Editing a minibinder against a ChrR-like cupin domain

The target is a bacterial ChrR-like cupin domain-containing protein.

Target sequence: MTTRASLPSVVFAREQDLPWLPIKDTPGFGGLDIPGIDAKYFGKDGRGPWFYLVRHEPGVVVPKHTHAGDVFHYILGGTWRMGGRTFGVGYMQFEQKGLFYGPIESGPEGSLFLAIYDHEPQFIEPEKH

Starting binder sequence: MEKVEGQMTKEELKEFLKQMFKNFKRTETLELILAVFKALKGTGNPAIDFAIEQLEKELEKRK

Folding the sequences together gives this model.
């Protein structure tokens, strides 16, 4: 635990000491099951903020969706393609809860990014009828 | 091949931060993001110093 930026409800850990979990086994996403997405979860106790390191295999597509919380993303590696644009290292994205975004397609080298939510993220697709 | 967009301009970042501050009501969330930006400071993204300054100002306002 660091003494400089210690937060009451966030667990600071060495990234290498946390397991990669398939997204379906990652706390907070409501059992979202998309092969080729893994995450490391830096959380504890379920109080948030919800902090993840996320990895997509090449070509993985996340369909149009929203979350139960606002989200901050920061791309660390690879690329995302969304809305006809391609985003790479250093790109930041903020998405307001309840506003749908995507689809997001990871590029030929996949993607690696940070995700921080202010609520359990869940995965909410547009209503179908 | 398409252009890959990475680092934001200062104008883009200013608008990004305004939206982020408007929506992230939990100070703890912004404190975590500040810690992330500080860890990224040496990675060659010149907008990070500006983002750190704006986050520190916002967090001071919320005290």
């Amino acid at each position: 635990m660091t003494t400089r930026a210690s937060l009451p409800s966030v667990v600071f850990a060495r990234e290498q000491d946390l397991p990669w979990l398939p997204i379906k086994d990652t706390p907070g996403f409501g059992g979202l099951d998309i092969p080729g997405i893994d995450a490391k979860y830096f959380g504890k106790d379920g109080r948030g903020p919800w902090f993840y390191l996320v990895r997509h295999e090449p070509g993985v597509v996340v369909p149009k969706h929203t979350h139960a919380g606002d989200v901050f993303h920061y791309i660390l590696g690879g690329t995302w393609r969304m809305g006809g644009r391609t985003f790479g290292v250093g790109y930041m994205q903020f998405e307001q809860k309840g506003l749908f975004y995507g689809p997001i397609e990871s590029g030929p080298e996949g993607s690696l990014f940070l995700a921080i939510y202010d609520h359990e993220p869940q995965f909410i697709e547009p209503e179908k009828h | 091949m398409e252009k890959v967009e990475g680092q934001m301009t200062k104008e883009e970042l200013k608008e990004f931060l305004k939206q982020m501050f408007k929506n992230f009501k939990r100070t703890e969330t912004l404190e975590l993001i500040l810690a992330v930006f500080k860890a990224l400071k040496g990675t060659g993204n010149p907008a990070i110093d500006f983002a750190i300054e704006q986050l520190e100002k916002e967090l001071e306002k919320r005290k």

All structures and changes in binding described here are predicted, not measured.

Problem: In round 1, what happens when the starting binder takes F16Y in helix 1 and E28P in helix 2?

Solution: The variant scores far below the start and cannot be placed reliably on the target. Originally, F16 lies against the target's F72, M92, Q93 and F94, and E28 against its P49. Tyrosine brings a hydroxyl to a largely nonpolar patch, while proline can strain a helix. Either could be responsible.

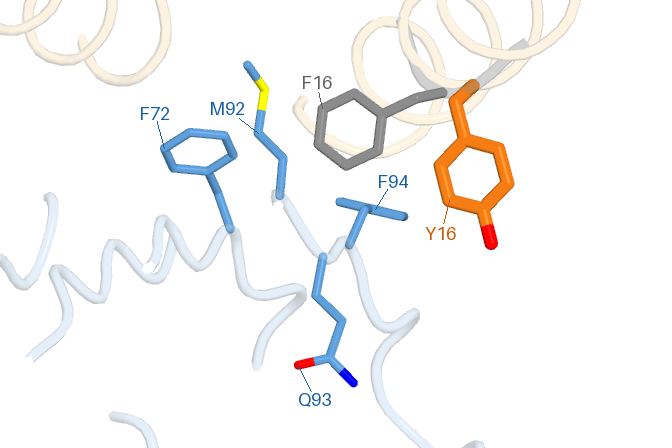
F16Y is laid onto the earlier pose beside target F72, M92, Q93 and F94, with the old side chain gray, the new one orange and target residues blue. These views use one predicted model apiece and draw its polar contacts as dashes; the discussion ignores those that don't recur across predictions.

Problem: How does the starting binder fare with E2D in its opening loop and L40G in helix 2?

Solution: It is predicted to bind far more weakly, with no dependable pose. E2 forms a salt bridge with target R81 and a hydrogen bond to T86, while L40 rests on target Y74. Aspartate keeps the charge but shortens the reach, and glycine removes a nonpolar side chain and tends to loosen helices. Their effects cannot be separated here.

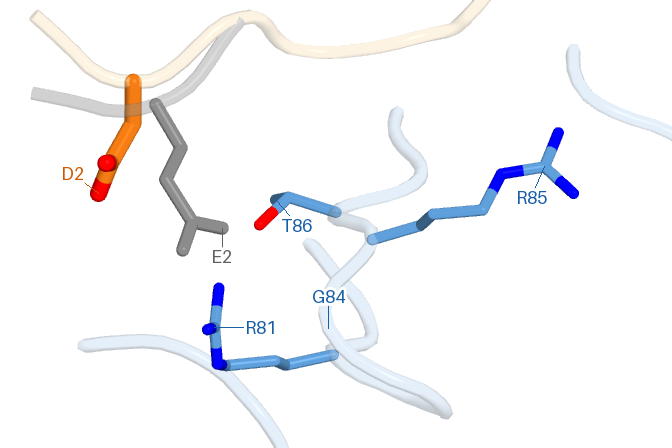
E2D is shown with target R81, G84, R85 and T86.

Problem: What about E2F in the opening loop, together with M20L in helix 1?

Solution: This pair scores far below the start, and its placement is uncertain. Phenylalanine cannot make E2's salt bridge. M20 sits against the target's F72 and F94, where branched leucine may fit less well than flexible methionine, although neither edit is tested alone.

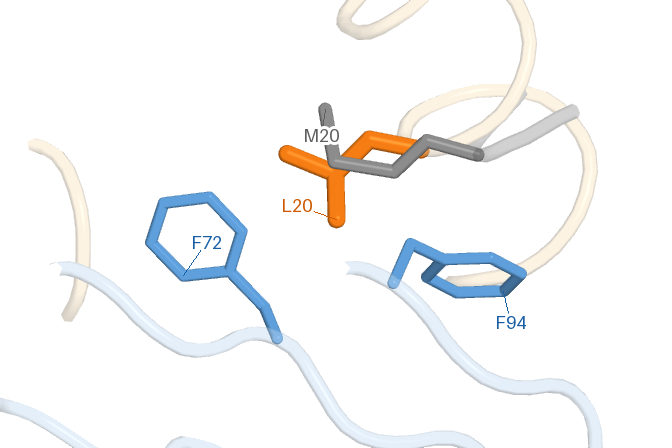
M20L is shown with target F72 and F94.

Problem: What does F16N do by itself in helix 1?

Solution: Predicted binding becomes far weaker, and no reliable complex emerges. Asparagine puts a small polar amide where a ring meets the target's F72, M92 and F94. The likely lesson is that this patch needs a nonpolar partner. The start remains the best design so far.

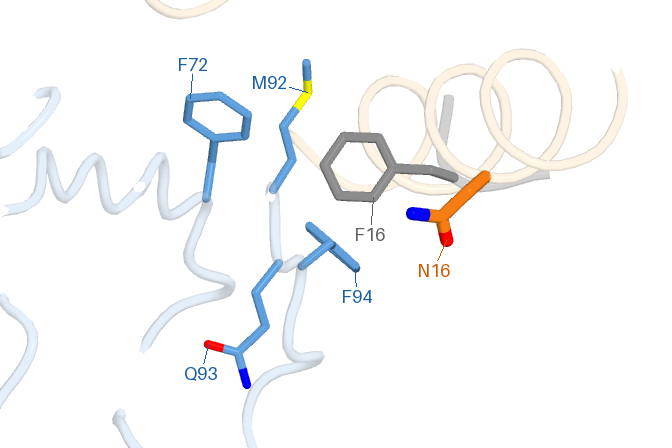
F16N is laid onto the earlier pose beside target F72, M92, Q93 and F94.

Problem: How does a tryptophan near the beginning of helix 2, E28W, affect the design?

Solution: It scores far below the start. Where E28 rests against target P49, W28 only grazes P8 and P49. Binder L32 also loses P49, although binder M8 gains target Y91. The bulky ring may disturb how helix 2 settles while adding little contact of its own.

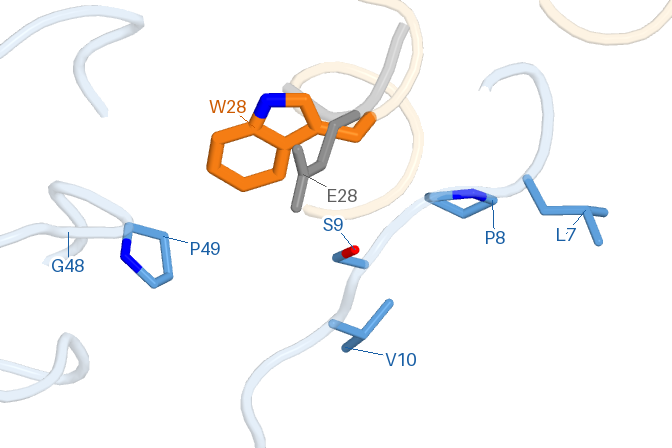
E28W is shown with target L7, P8, S9, V10, G48 and P49.

Problem: In round 6, what follows from M8Q in the opening loop and I33V in helix 2?

Solution: The pair is predicted to bind more tightly, and it becomes the best design so far. M8 simply lies against target M92, whereas Q8 touches both Y91 and M92 and hydrogen bonds to the M92 backbone. V33 keeps isoleucine's contacts with target F72 and I116. An amide suits an accessible strand backbone, so the new bond is a plausible contributor, but the gain belongs to the pair.

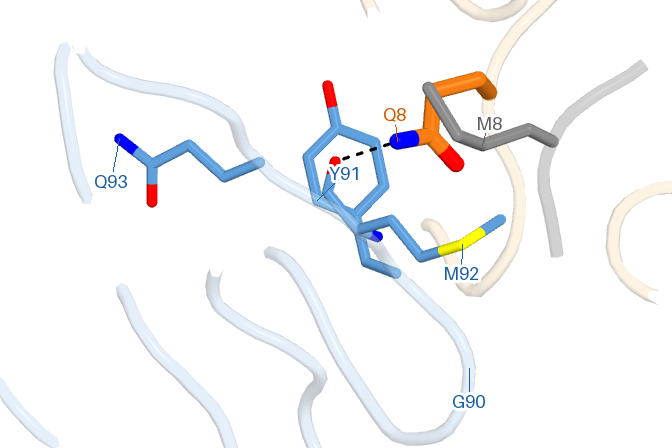
M8Q is shown with target G90, Y91, M92 and Q93.

Problem: With Q8 and V33 in place, what does F16V do in helix 1?

Solution: It scores above the best design so far and is carried forward. V16 keeps the target's F72 and M92 but gives up Q93 and F94. Elsewhere, binder L13 now meets target M92, F24 reaches target I116 and E28 hydrogen bonds to target S9, while V33 loses target F72. Unlike asparagine, valine stays nonpolar, and its smaller size may let neighboring side chains settle better.

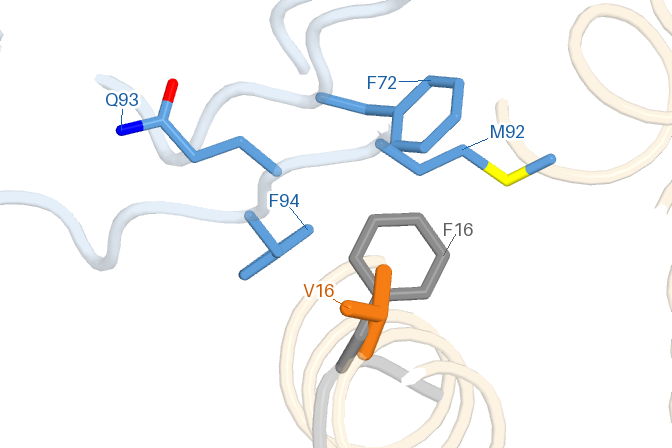
F16V is shown with target F72, M92, Q93 and F94.

Problem: What happens with two more valines, M20V in helix 1 and I48V in helix 3?

Solution: The variant is predicted to bind more weakly and is dropped. V20 keeps target F94 but no longer reaches F72, and V48 loses isoleucine's hold on target Y74 and M92. Binder E28 and T29 also leave target P49, and R26 loses its hydrogen bond to the target's R47 backbone. Both valines appear too short, though their shares of the loss are unknown.

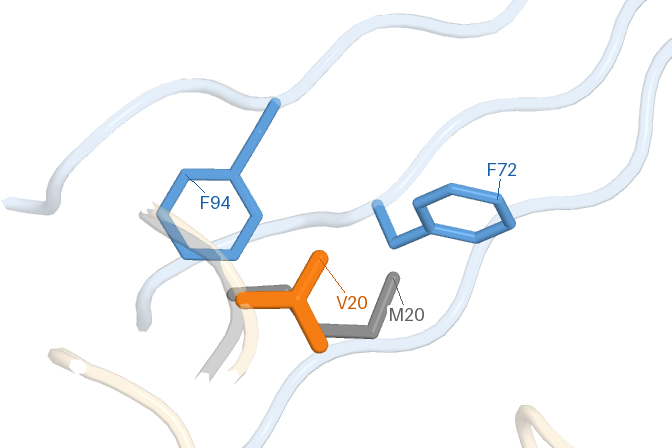
M20V is shown with target F72 and F94.

Problem: How do M20K in helix 1 and L40F in helix 2 compare with the best design so far?

Solution: Together they score far below it, leaving no trustworthy pose. Lysine brings a charge to where methionine meets the target's F72 and F94. Phenylalanine may crowd target Y74, which leucine already reaches. Either change could spoil the fit.

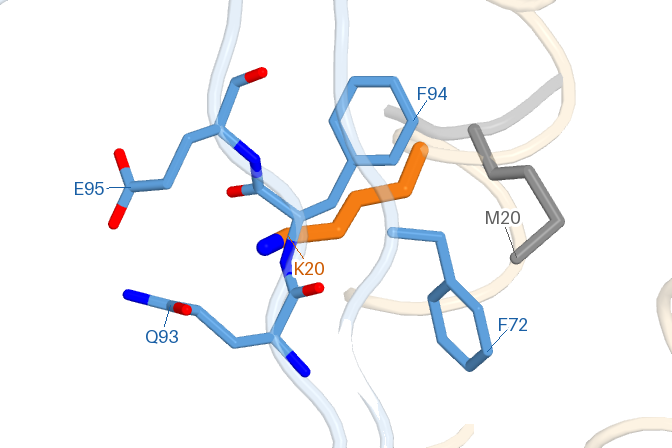
M20K is laid onto the earlier pose beside target F72, Q93, F94 and E95.

Problem: What is the effect of L13E in helix 1?

Solution: The design is predicted to bind far more weakly, and its position on the target becomes uncertain. L13 covers target M92. Glutamate is probably costly here because its charge would be partly shielded from water beside a nonpolar side chain.

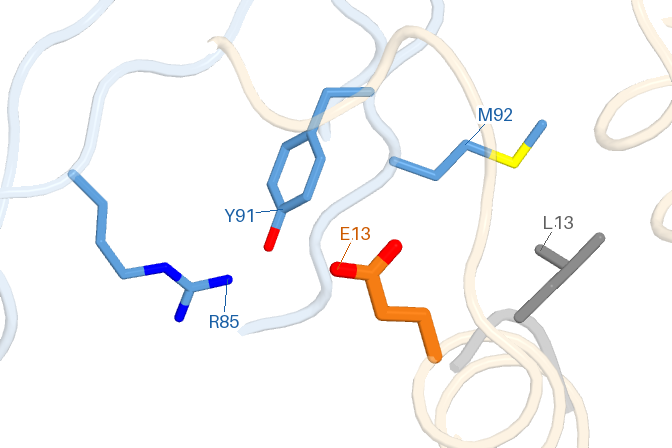
L13E is laid onto the earlier pose beside target R85, Y91 and M92.

Problem: What does a proline in the opening loop, E5P, do?

Solution: It scores about level with the best design so far and is not kept. E5 forms a salt bridge with target R85, touches F87 and makes backbone hydrogen bonds with T86 and G88. P5 holds none of these, and binder E2 and V4 leave target T86. However, binder E12 takes up a salt bridge with R85, and V16 gains target Q93. These may compensate, or the loop's tip may contribute less than its contacts suggest.

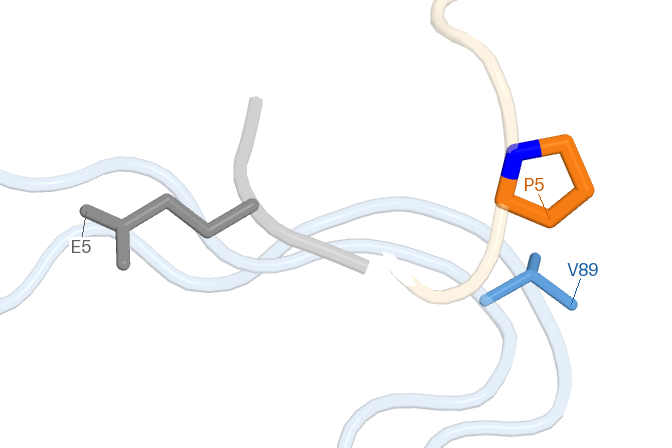
E5P is shown near target V89, with the old binder laid onto the new pose.

Problem: What comes of V36A in helix 2 combined with A47I in helix 3?

Solution: The combination scores far below the best design so far, with no convincing placement. V36 sits against target F51, and A47 only brushes target M92. Alanine could leave a gap at the first site, while isoleucine could overfill the second. This round cannot tell which matters.

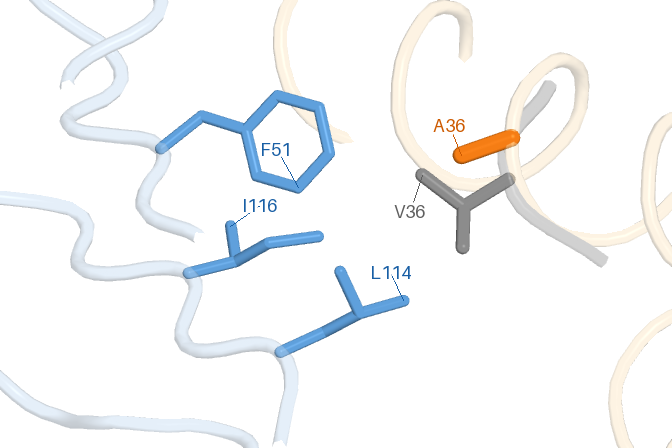
V36A is laid onto the earlier pose beside target F51, L114 and I116.

Problem: How does the design respond to E28A in helix 2?

Solution: Predicted binding is essentially unchanged, and the edit is not kept. Alanine gives up glutamate's hydrogen bond to target S9 and its contact with P49. Binder T29 also leaves P49, and R26 loses the target's R47 backbone. These contacts seem dispensable, which suggests that tryptophan's trouble in round 5 came from its bulk rather than from losing glutamate.

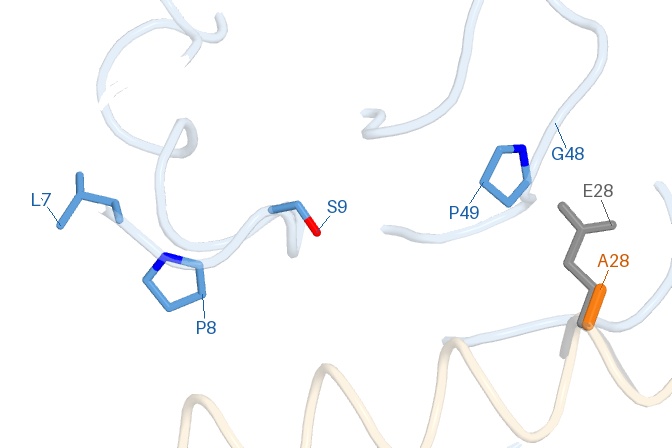
E28A is shown with target L7, P8, S9, G48 and P49.

Problem: In round 14, what does A51M do in helix 3?

Solution: It is predicted to bind more tightly and becomes the best design so far. Alanine makes no lasting contact with the target, but methionine reaches its M92. Binder F37 also gains target Y74, while E28 loses its hydrogen bond to target S9. A long, flexible, nonpolar side chain probably helps by filling unused space beside the central patch.

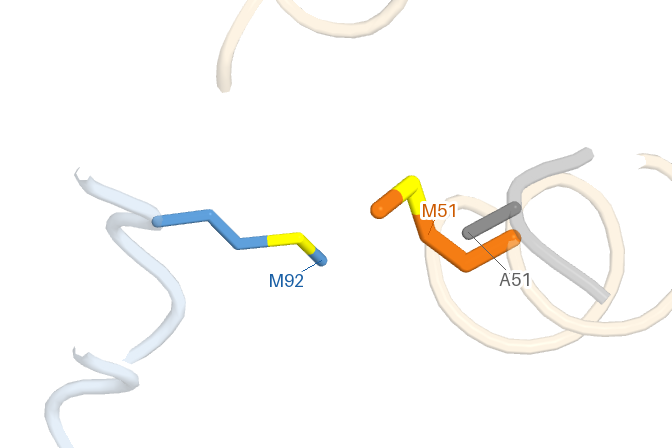
A51M is shown with target M92.

Problem: With M51 carried forward, what is the effect of Q19L in helix 1?

Solution: The variant scores about the same, so Q19 stays. Glutamine already touches target F94, and leucine keeps that contact while adding Q96. Beside both an aromatic ring and a polar side chain, this position seems to accept either chemistry.

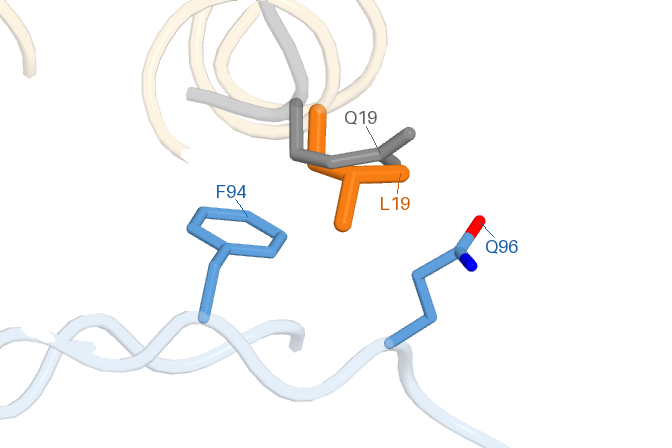
Q19L is shown with target F94 and Q96.

Problem: What happens with E31W in helix 2?

Solution: Predicted binding hardly moves, and the edit is set aside. Although E31 touches target L7 in the starting design, it has no persistent contact by now, and tryptophan makes none either. The ring probably finds room away from the interface.

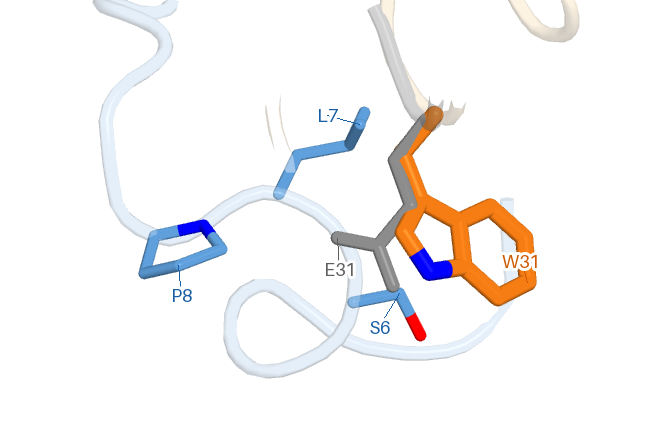
E31W is shown with target S6, L7 and P8.

Problem: What follows from F24Y, in the loop after helix 1, together with F37Y in helix 2?

Solution: The pair scores far below the best design so far and yields no reliable pose. F24 nestles among the target's D70, V71, F72, F94, I116 and D118, while F37 meets its F72, Y74 and M92. Each edit adds a hydroxyl that needs space and a hydrogen bond partner. One or both sites probably cannot supply them.

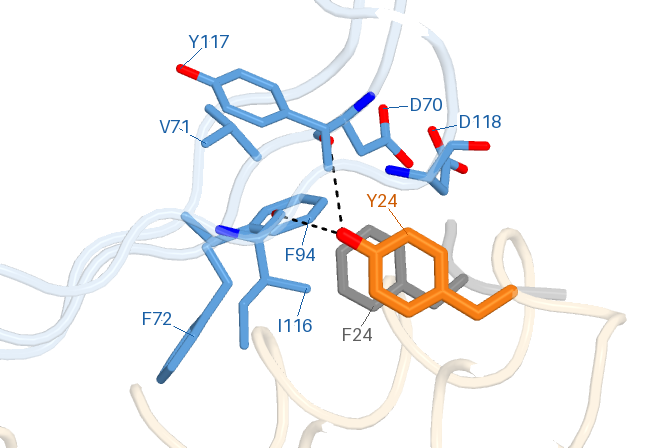
F24Y is shown with target D70, V71, F72, F94, I116, Y117 and D118.

The best design overall comes from round 14 and carries M8Q, F16V, I33V and A51M. It is predicted to bind far more tightly than the start, and its modelled interface is a confident one.

Final binder sequence: MEKVEGQQTKEELKEVLKQMFKNFKRTETLELVLAVFKALKGTGNPAIDFMIEQLEKELEKRK

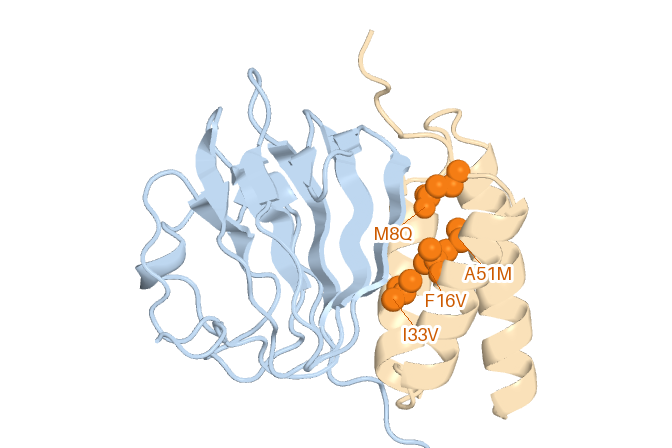
The final complex shows the target in pale blue and the binder in pale orange, with side chains that differ from the start as orange spheres.

The predictions favor a binder that covers the target's nonpolar strand surface, formed by F51, F72, Y74, M92, F94 and I116, with well-fitted nonpolar side chains. The clearest evidence comes from single edits: leucine over glutamate at binder position 13, valine over phenylalanine at 16, and methionine over alanine at 51. Binder M20, F24, L32, V33, V36, F37 and L40 complete this surface. Keeping them is the cautious choice, although L32 is never varied and the others are changed only in pairs.

Around that center, the favored design uses polar groups where they have partners. Binder Q8 bonds to the target's M92 backbone, G6 pairs with its Y91 backbone, and N45 bonds to its Y74. There is more freedom at the margins, where proline at 5, leucine at 19, alanine at 28 and tryptophan at 31 each leave predicted binding about the same.

The predictions argue against charge at 13, a polar side chain at 16 and a bulky ring at 28. With less certainty, they also discourage adding hydroxyls to the central phenylalanines and shortening the side chains at 20, 36, 40 and 48.